# Fitting a nanobody to a Bradyrhizobium Mov34/MPN/PAD-1 family protein

This site on a Mov34/MPN/PAD-1 family protein from Bradyrhizobium puts a greasy helix face beside a strand and several polar loops. A binder has to cover the hydrophobic surface while finding partners for any polar groups it cuts off from water. All structures here are computed, and every verdict on binding is a prediction from the modelled interface, not a measurement.

Target sequence: MSKVFCKRQHIEETLKHLQEAGQRGNECVVLWFGRESPMGIEIEAVCRPAQVAGADIFRIPPPAMREIIGILAQHGWMIAAQVHSHPHEAFHSLADDKWAIVRHENALSLVVPYFAARTTAFSFMQDQKTFKLSVGNRWEELAAWEIGKWLQIS

Starting nanobody: QLQLVESGGGLVQPGGSLRLSCAASGFTFSSYFMAWVRQPHGKGLEYIATIIEDGSVTWYSDSVKGRFTISRDNAKNTLYLQMNSLKPEDTAMYYCAKTGLQRFGGGRPDYKGQGTQVTVSS

Here is the predicted structure of the unmutated complex.
């Protein structure tokens, strides 16, 4: 089972990164690093990788990619989810589908609207849209009642 | 249906070289990170080299950096490991692994092959 367990402090850190980029008019991607267990994936770190913002594309330059790979290997971590912001409504574009950083089965991709400017740790679950990678390699939006099966904030 | 078949292992003297190959089938090879992992006898798996989908970024563990080179040929669905300046410590079963940025270190690879033995001794 690949349910992701995240703490409120990780949500606060995530929102800080997204909001700081949004104040400059930029979308931003944040990665959740965690450790696999029989219960699922316990988030242990939030990473805002060095990135180049394009229109709908996040690019992690080669030095930053090598650093991330090394950090994961050093700590025995995996990337459990990615979280990114949009200037307006939350959705998963064709570019988001194509360039998603996480691509394991049942990977989670969370999208926060309005540069996260209107989102708090308490409203995060209602404001974000959760997408899951299906076995057919398609990103599918989870219905509101399904999200708690795959993501828990404590 | 998913298969990873490693080849190219063998017995080699210290300081020698070997080139490992991995033939992949049953999945879209060019869409995944690939890795070489090794397992010395009686020990756990060690990720030693990783390459992203298009080959533009590689990563190496400190134990092999500067001596080993990972590469891929997406047209042939094949992963390679060039191993130079081999040491007795490199003796292990070597596995080709299908993975992504999301699974390294303490996590299992999504899938690994049957392996090819590399033995470095004088």
């Amino acid at each position: 089972m690949s349910k992701v367990f995240c703490k409120r402090q990780h949500i606060e850190e995530t929102l800080k990164h997204l909001q700081e980029a949004g104040q400059r008019g930029n979308e931003c991607v944040v990665l959740w690093f965690g450790r696999e267990s029989p219960m699922g994936i316990e988030i242990e770190a939030v990473c805002r990788p060095a990135q180049v913002a394009g229109a709908d594309i996040f690019r992690i330059p080669p030095p930053a990619m090598r650093e991330i790979i090394g950090i994961l290997a050093q700590h025995g971590w995996m990337i459990a989810a990615q979280v990114h912001s949009h200037p307006h409504e939350a959705f998963h574009s064709l570019a988001d589908d194509k360039w998603a950083i996480v691509r394991h089965e049942n990977a989670l991709s969370l999208v926060v609207p309005y540069f996260a400017a209107r989102t708090t740790a308490f409203s995060f679950m209602q404001d974000q849209k959760t997408f899951k990678l299906s076995v057919g390699n398609r990103w599918e939006e989870l219905a509101a009642w399904e999200i708690g099966k795959w993501l828990q904030i404590s | 249906q998913l298969q990873l078949v490693e080849s190219g292992g063998g017995l080699v003297q210290p300081g020698g070289s070997l080139r490992l190959s991995c033939a992949a089938s049953g999945f879209t090879f060019s869409s995944y990170f690939m890795a070489w992992v090794r397992q010395p006898h009686g020990k756990g798996l060690e990720y030693i080299a990783t390459i992203i989908e298009d080959g533009s970024v590689t990563w190496y563990s400190d134990s092999v950096k500067g001596r080993f080179t990972i590469s891929r040929d997406n047209a042939k669905n094949t992963l390679y490991l060039q191993m130079n300046s081999l040491k007795p410590e490199d003796t292990a079963m070597y596995y080709c692994a299908k993975t992504g940025l999301q699974r390294f270190g303490g996590g299992r690879p999504d899938y690994k092959g049957q392996g090819t033995q590399v033995t470095v001794s004088s």

Numbering is sequential along each chain, not by an antibody scheme. Each variant is built on the baseline, the best design up to that point.

## Y32→N, S56→I, G100→S and Q102→A

Binder Y32 grazes target R103, while S56 and G100 have no steady partners. Q102 makes a backbone-to-backbone hydrogen bond with target I79 and rests against target I79 and H104.

Predicted affinity rises, and this becomes the baseline. I56 now meets target P62, S100 meets target H104, and A102 keeps the glutamine's contacts, though binder L101 loses target L72. N32 makes no steady contact. The long side chain at 102 seems dispensable, but no single mutation can take the credit.

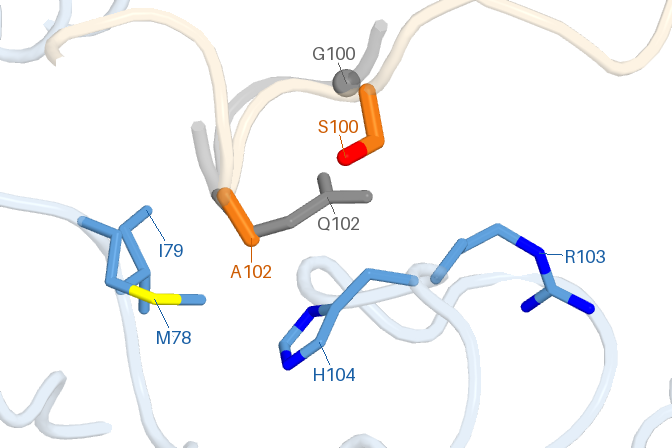
Q102→A and G100→S beside target M78, I79, R103 and H104, with old side chains gray, new ones orange and target residues blue. Dashes in these pictures mark polar contacts in a single prediction; a bond that most other predictions lack is treated as absent in the text.

## V57→W

Binder V57 sits against target P62, M65 and R66 on the helix face.

The result is a predicted loss. No reliable pose emerges, but tryptophan is plausibly too bulky for a position so close to the helix.

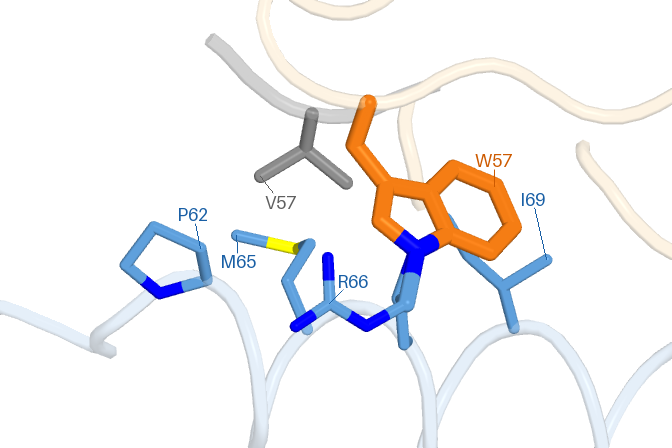
V57→W with target P62, M65, R66 and I69.

## E53→A, L101→H, A102→Y and R103→L

Binder E53 has no steady contact. L101 touches target M65, I69 and I79, and A102 holds the backbone bond. Binder R103 forms a salt bridge with target E36 and leans on target M78.

Predicted affinity falls sharply, and the binder cannot be placed with confidence. Putting polar histidine on a hydrophobic patch while removing a salt bridge looks costly, though the effects cannot be separated.

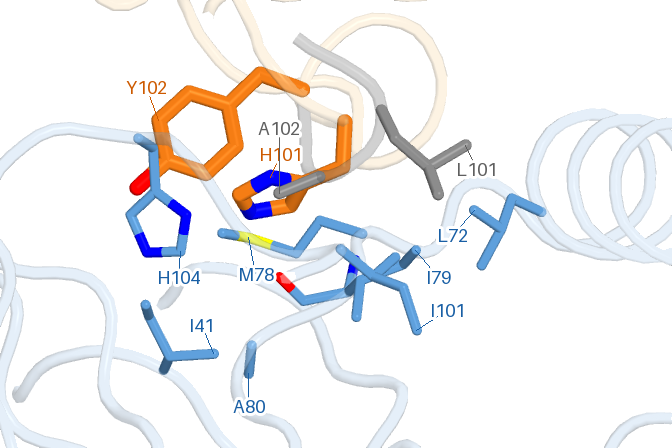
L101→H and A102→Y near target L72, M78, I79 and H104.

## I56→S, S100→N, L101→F and A102→F

Binder I56 touches target P62, and S100 touches target H104. L101 and A102 both lie against target I79.

This variant gives a predicted loss and an uncertain pose. Adjacent phenylalanines may crowd the loop where it meets the target strand.

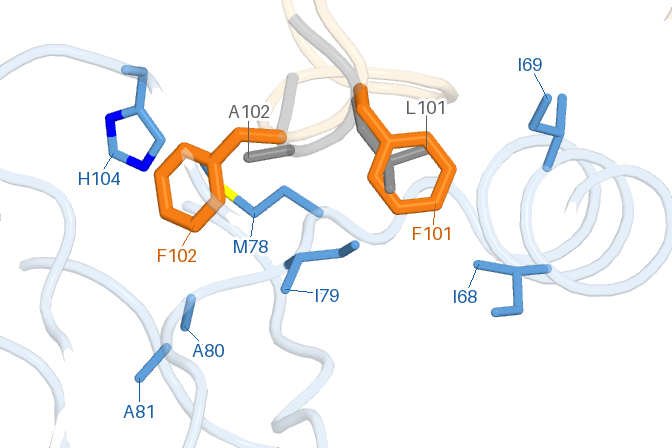
A102→F and L101→F among target I68, I69, M78 and I79.

## I56→S, S100→T, L101→F and A102→F

The same set returns with threonine at binder position 100, where serine contacts target H104.

Again predicted affinity falls below the baseline, with no dependable pose. Suspicion rests on the shared mutations, although both replacements for serine could also be harmful.

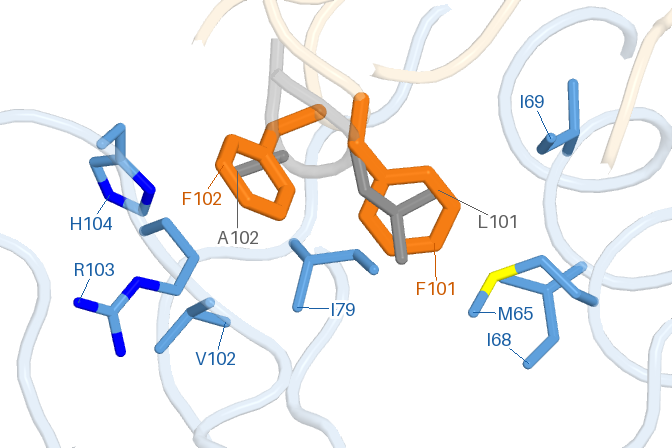
L101→F and A102→F with target M65, I69, I79 and H104.

## R103→N and F104→M

Binder R103 pairs with target E36 and lies on target M78, while F104 contacts target I69.

A predicted gain carries both mutations forward. M104 reaches target I69 and L72, whereas N103 loses the salt bridge and only brushes M78. Flexible methionine may follow the helix surface well enough to outweigh that sacrifice.

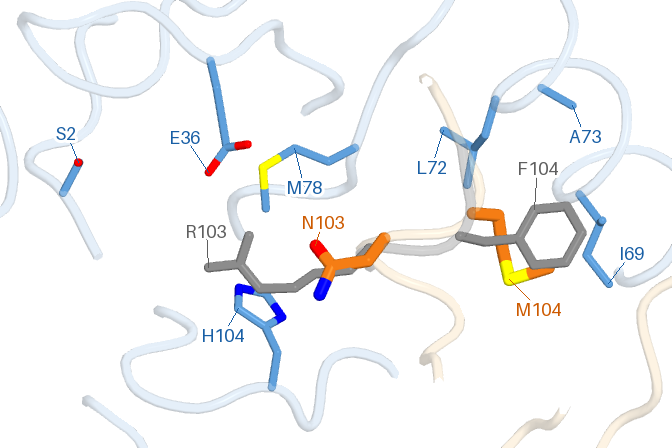
F104→M and R103→N beside target E36, I69, L72 and M78.

## V57→Y and N103→K

Binder V57 now rests on target P62 and R66, and N103 skims target M78.

The predicted loss is large, leaving no trustworthy pose. Lysine could in principle pair with target E36, so tyrosine is the likelier culprit, given how tryptophan fares at 57.

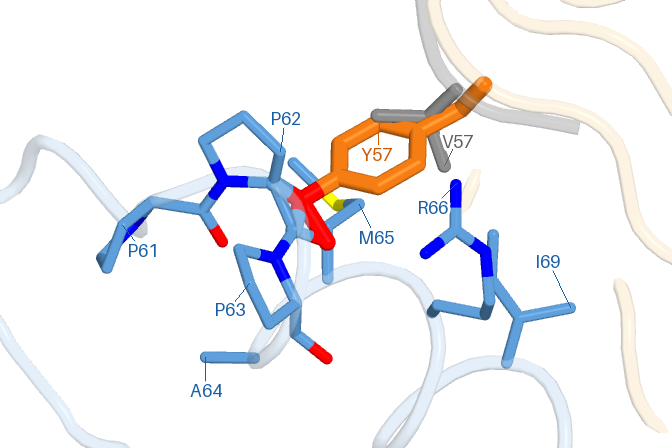
V57→Y with target P62, M65, R66 and I69.

## W59→N and A102→Y

Binder W59 covers target I69, G70 and A73. A102 bonds to the backbone of target I79 and touches target H104.

Predicted affinity drops steeply, and the pose is unresolved. Lost hydrophobic cover, crowding at the strand, or both could be responsible.

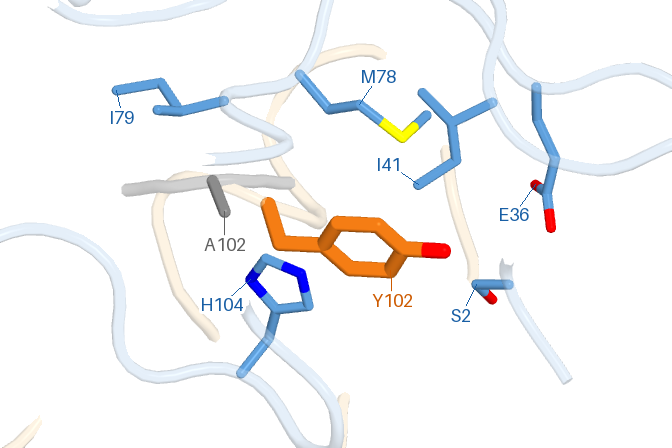
A102→Y near target E36, M78, I79 and H104.

## L101→Y and A102→D

Binder L101 contacts target I69 and I79, with A102 next to it on the target strand.

The pair brings a predicted loss. Yet Y101 adds target M65, I68 and I101, while D102 keeps the I79 bond and adds hydrogen bonds to target H104 and the backbone of target R103 and H104. The contacts do not explain the result; stripping water from aspartate may cost more than those bonds repay.

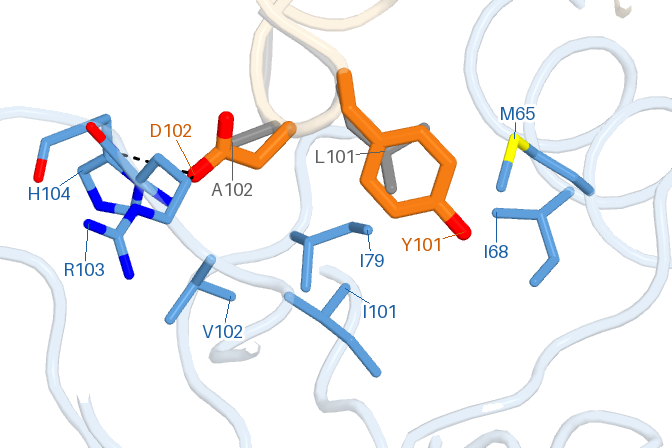
L101→Y and A102→D among target M65, I79, R103 and H104.

## T58→K, L101→G, A102→F and N103→R

Binder T58 and N103 lightly touch target R66 and M78, respectively. L101 and A102 sit against target I79.

Predicted affinity falls. K58 still only grazes R66, and binder R103 regains target E36. F102 takes over the hydrophobic patch that G101 vacates, and binder M104 adds target A73, but the backbone bond to I79 disappears. Filling the patch from position 102 may pull the loop out of register.

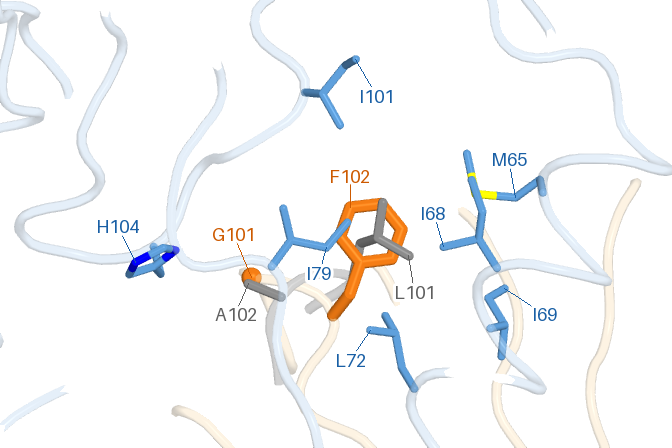
A102→F and L101→G with target M65, I69, L72 and I79.

## N103→R

Binder N103, in faint contact with target M78, reverts to arginine on its own.

This is a predicted gain and the new baseline. The salt bridge to target E36 returns, the likely cause. The design now differs from the earlier R103/F104 baseline only by F104→M, so methionine also earns credit of its own.

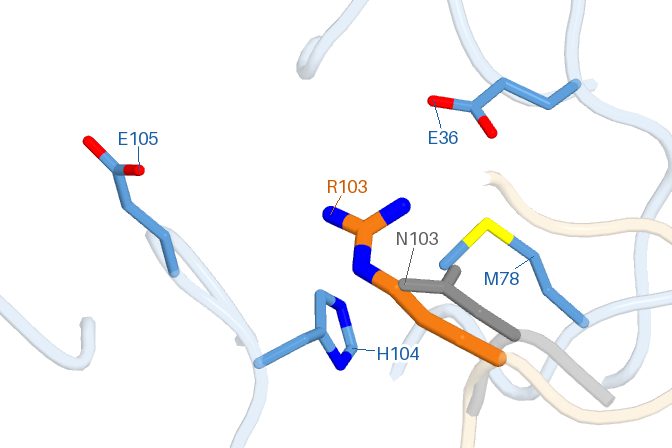
N103→R beside target E36, M78, H104 and E105.

## I56→W, V57→I, S100→Y and A102→E

Binder I56 and V57 both touch target P62, with V57 also on target M65 and R66. S100 grazes target H104, and A102 pairs with target I79.

A large predicted loss follows, without a credible pose. Every replacement is bigger, so crowding is a reasonable guess, perhaps compounded by the charge at 102.

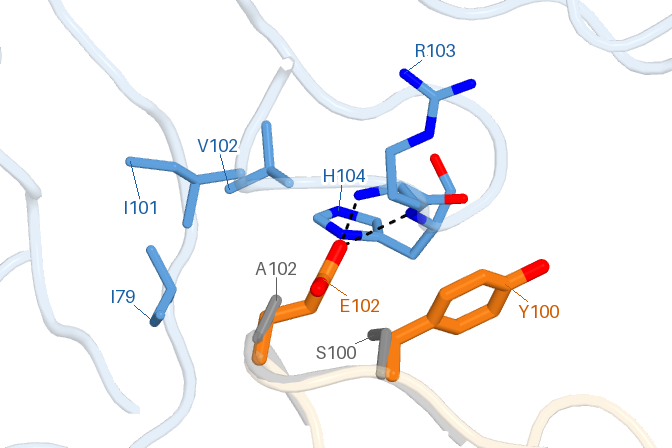
A102→E and S100→Y near target I79, V102, R103 and H104.

## S31→W, I56→G, W59→L and K98→Q

Binder S31 and K98 have no steady partners. I56 touches target P62, and W59 covers target I69, G70 and A73.

Predicted affinity rises, and the whole set joins the baseline. The pose shifts: W31 lies against target L94, D97 and K98, and its backbone hydrogen-bonds to target R103. Binder Q98 and S100 bond to that arginine's backbone, while binder F27 and F33 gain target N137 and M65, respectively.

In exchange, G56 has no steady contact, L59 only grazes I69, binder V57 leaves target M65 and R66, and A102 leaves target H104. The new packing and bonds apparently outweigh these losses, though no mutation is isolated.

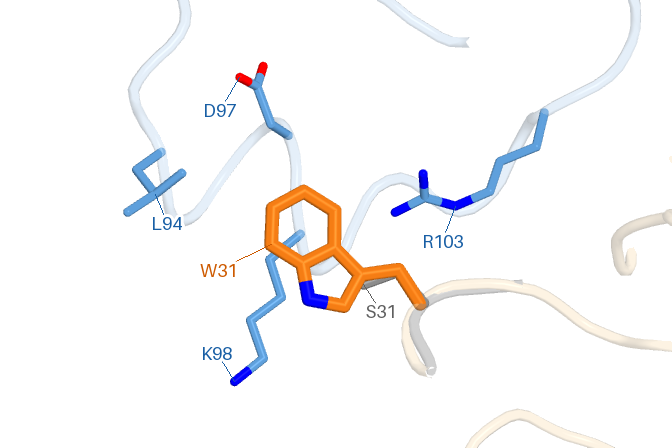
S31→W with target L94, D97, K98 and R103, the old binder overlaid on the new pose.

## G26→D, N32→T, D54→E and R103→Y

Binder G26 skims target G136, N32 skims target R103 and N137, and D54 skims target R59. Binder R103 engages target E36 and M78.

Predicted affinity falls a long way, and no pose can be trusted. Tyrosine cannot form the salt bridge, which probably contributes, but asparagine at 103 is compatible with a defined pose. The ring's bulk or the other mutations may therefore matter too.

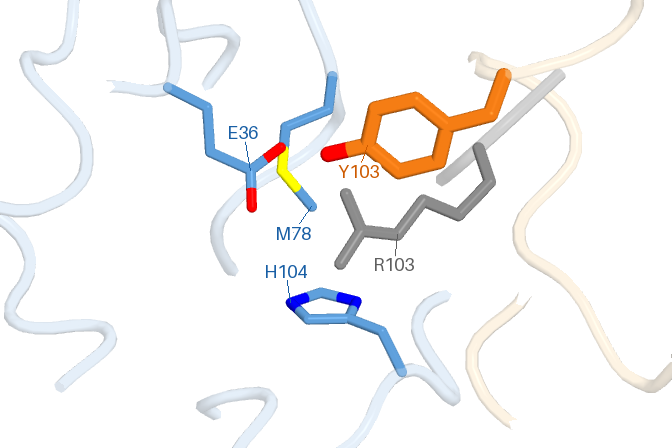
R103→Y near target E36, M78 and H104, the variant overlaid on the earlier design's pose.

## S100→A

Binder S100 rests against target R103 and hydrogen-bonds to its backbone.

Removing just the hydroxyl causes a large predicted loss. A100 touches target R103 and H104, but its hydrogen bond is gone, as is the one from binder Q98. Binder F27 and L101 also lose contacts, and extra packing by W31, L59 and A102 does not compensate. Serine probably organizes a small polar network here.

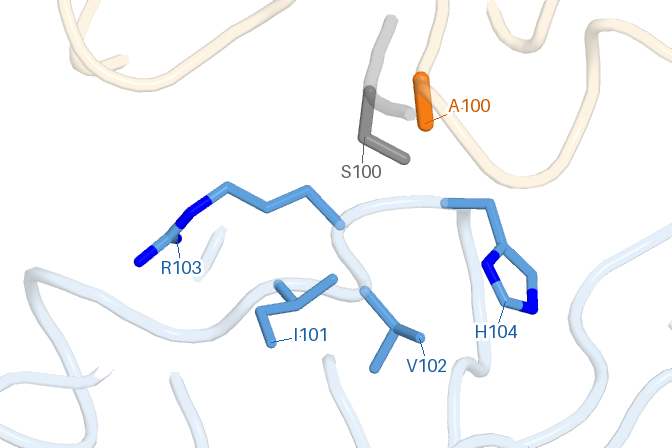
S100→A beside target I101, V102, R103 and H104.

## G26→Q

Binder G26 sits at the rim, just reaching target G136.

The outcome is a predicted loss. Q26 only brushes target G136 and N137. Binder T28 takes F27's place against N137 and adds a hydrogen bond, but Q98 loses its bond to target R103, and A102 loses target V102. Glycine may allow a loop shape that supports those contacts.

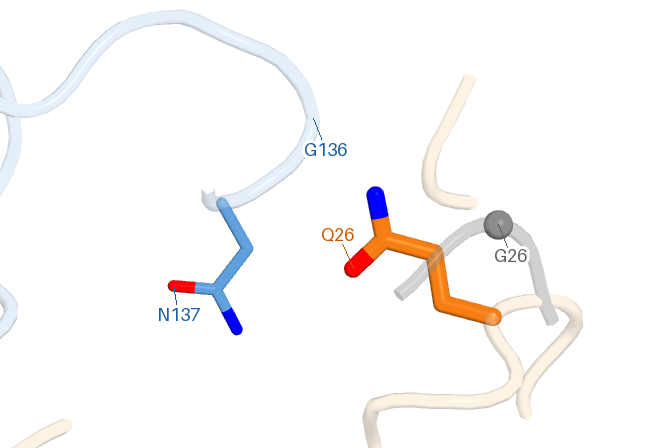
G26→Q with target G136 and N137.

## What this target wants from a binder

The best design is the baseline established by S31→W, I56→G, W59→L and K98→Q, which also carries Y32→N, G100→S, Q102→A and F104→M. Its predicted gain over the start is large, and its modelled interface is moderately confident.

Final nanobody: QLQLVESGGGLVQPGGSLRLSCAASGFTFSWNFMAWVRQPHGKGLEYIATIIEDGGVTLYSDSVKGRFTISRDNAKNTLYLQMNSLKPEDTAMYYCAQTSLARMGGGRPDYKGQGTQVTVSS

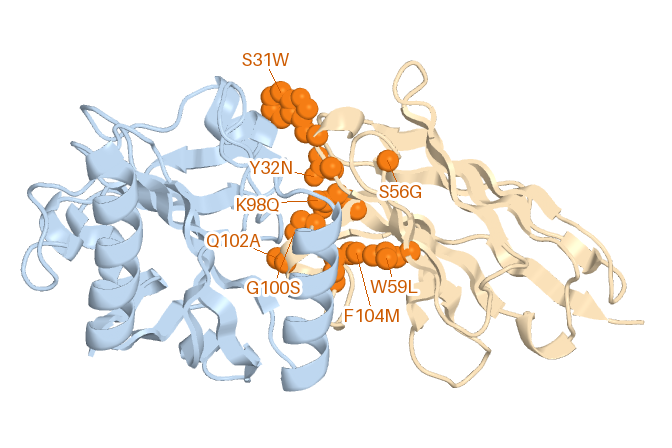
The whole final complex, with the target pale blue, the binder pale orange and side chains that differ from the start as orange spheres.

The predictions favor an interface centered on binder positions 100 to 104. They prefer serine at 100 to bond with the backbone of target R103, and leucine at 101 for the hydrophobic patch around target M65, I69 and I79. Small alanine at 102 suits backbone pairing with I79, arginine at 103 matches target E36, and flexible methionine at 104 lies on I69.

Around that core, they favor compact valine at 57 against target P62. Tryptophan at 31 and glutamine at 98 extend the interface with helix packing and hydrogen bonds, though they are tested only within a group. Binder F27, F33, D110 and Y111 add contacts with target N137, M65, H104 and E105, respectively.

The predictions argue against aromatics at 57, removing the hydroxyl at 100, and replacing glycine at 26. Every combination with a ring at 101, or a ring or acid at 102, also gives a predicted loss, even when it adds contacts.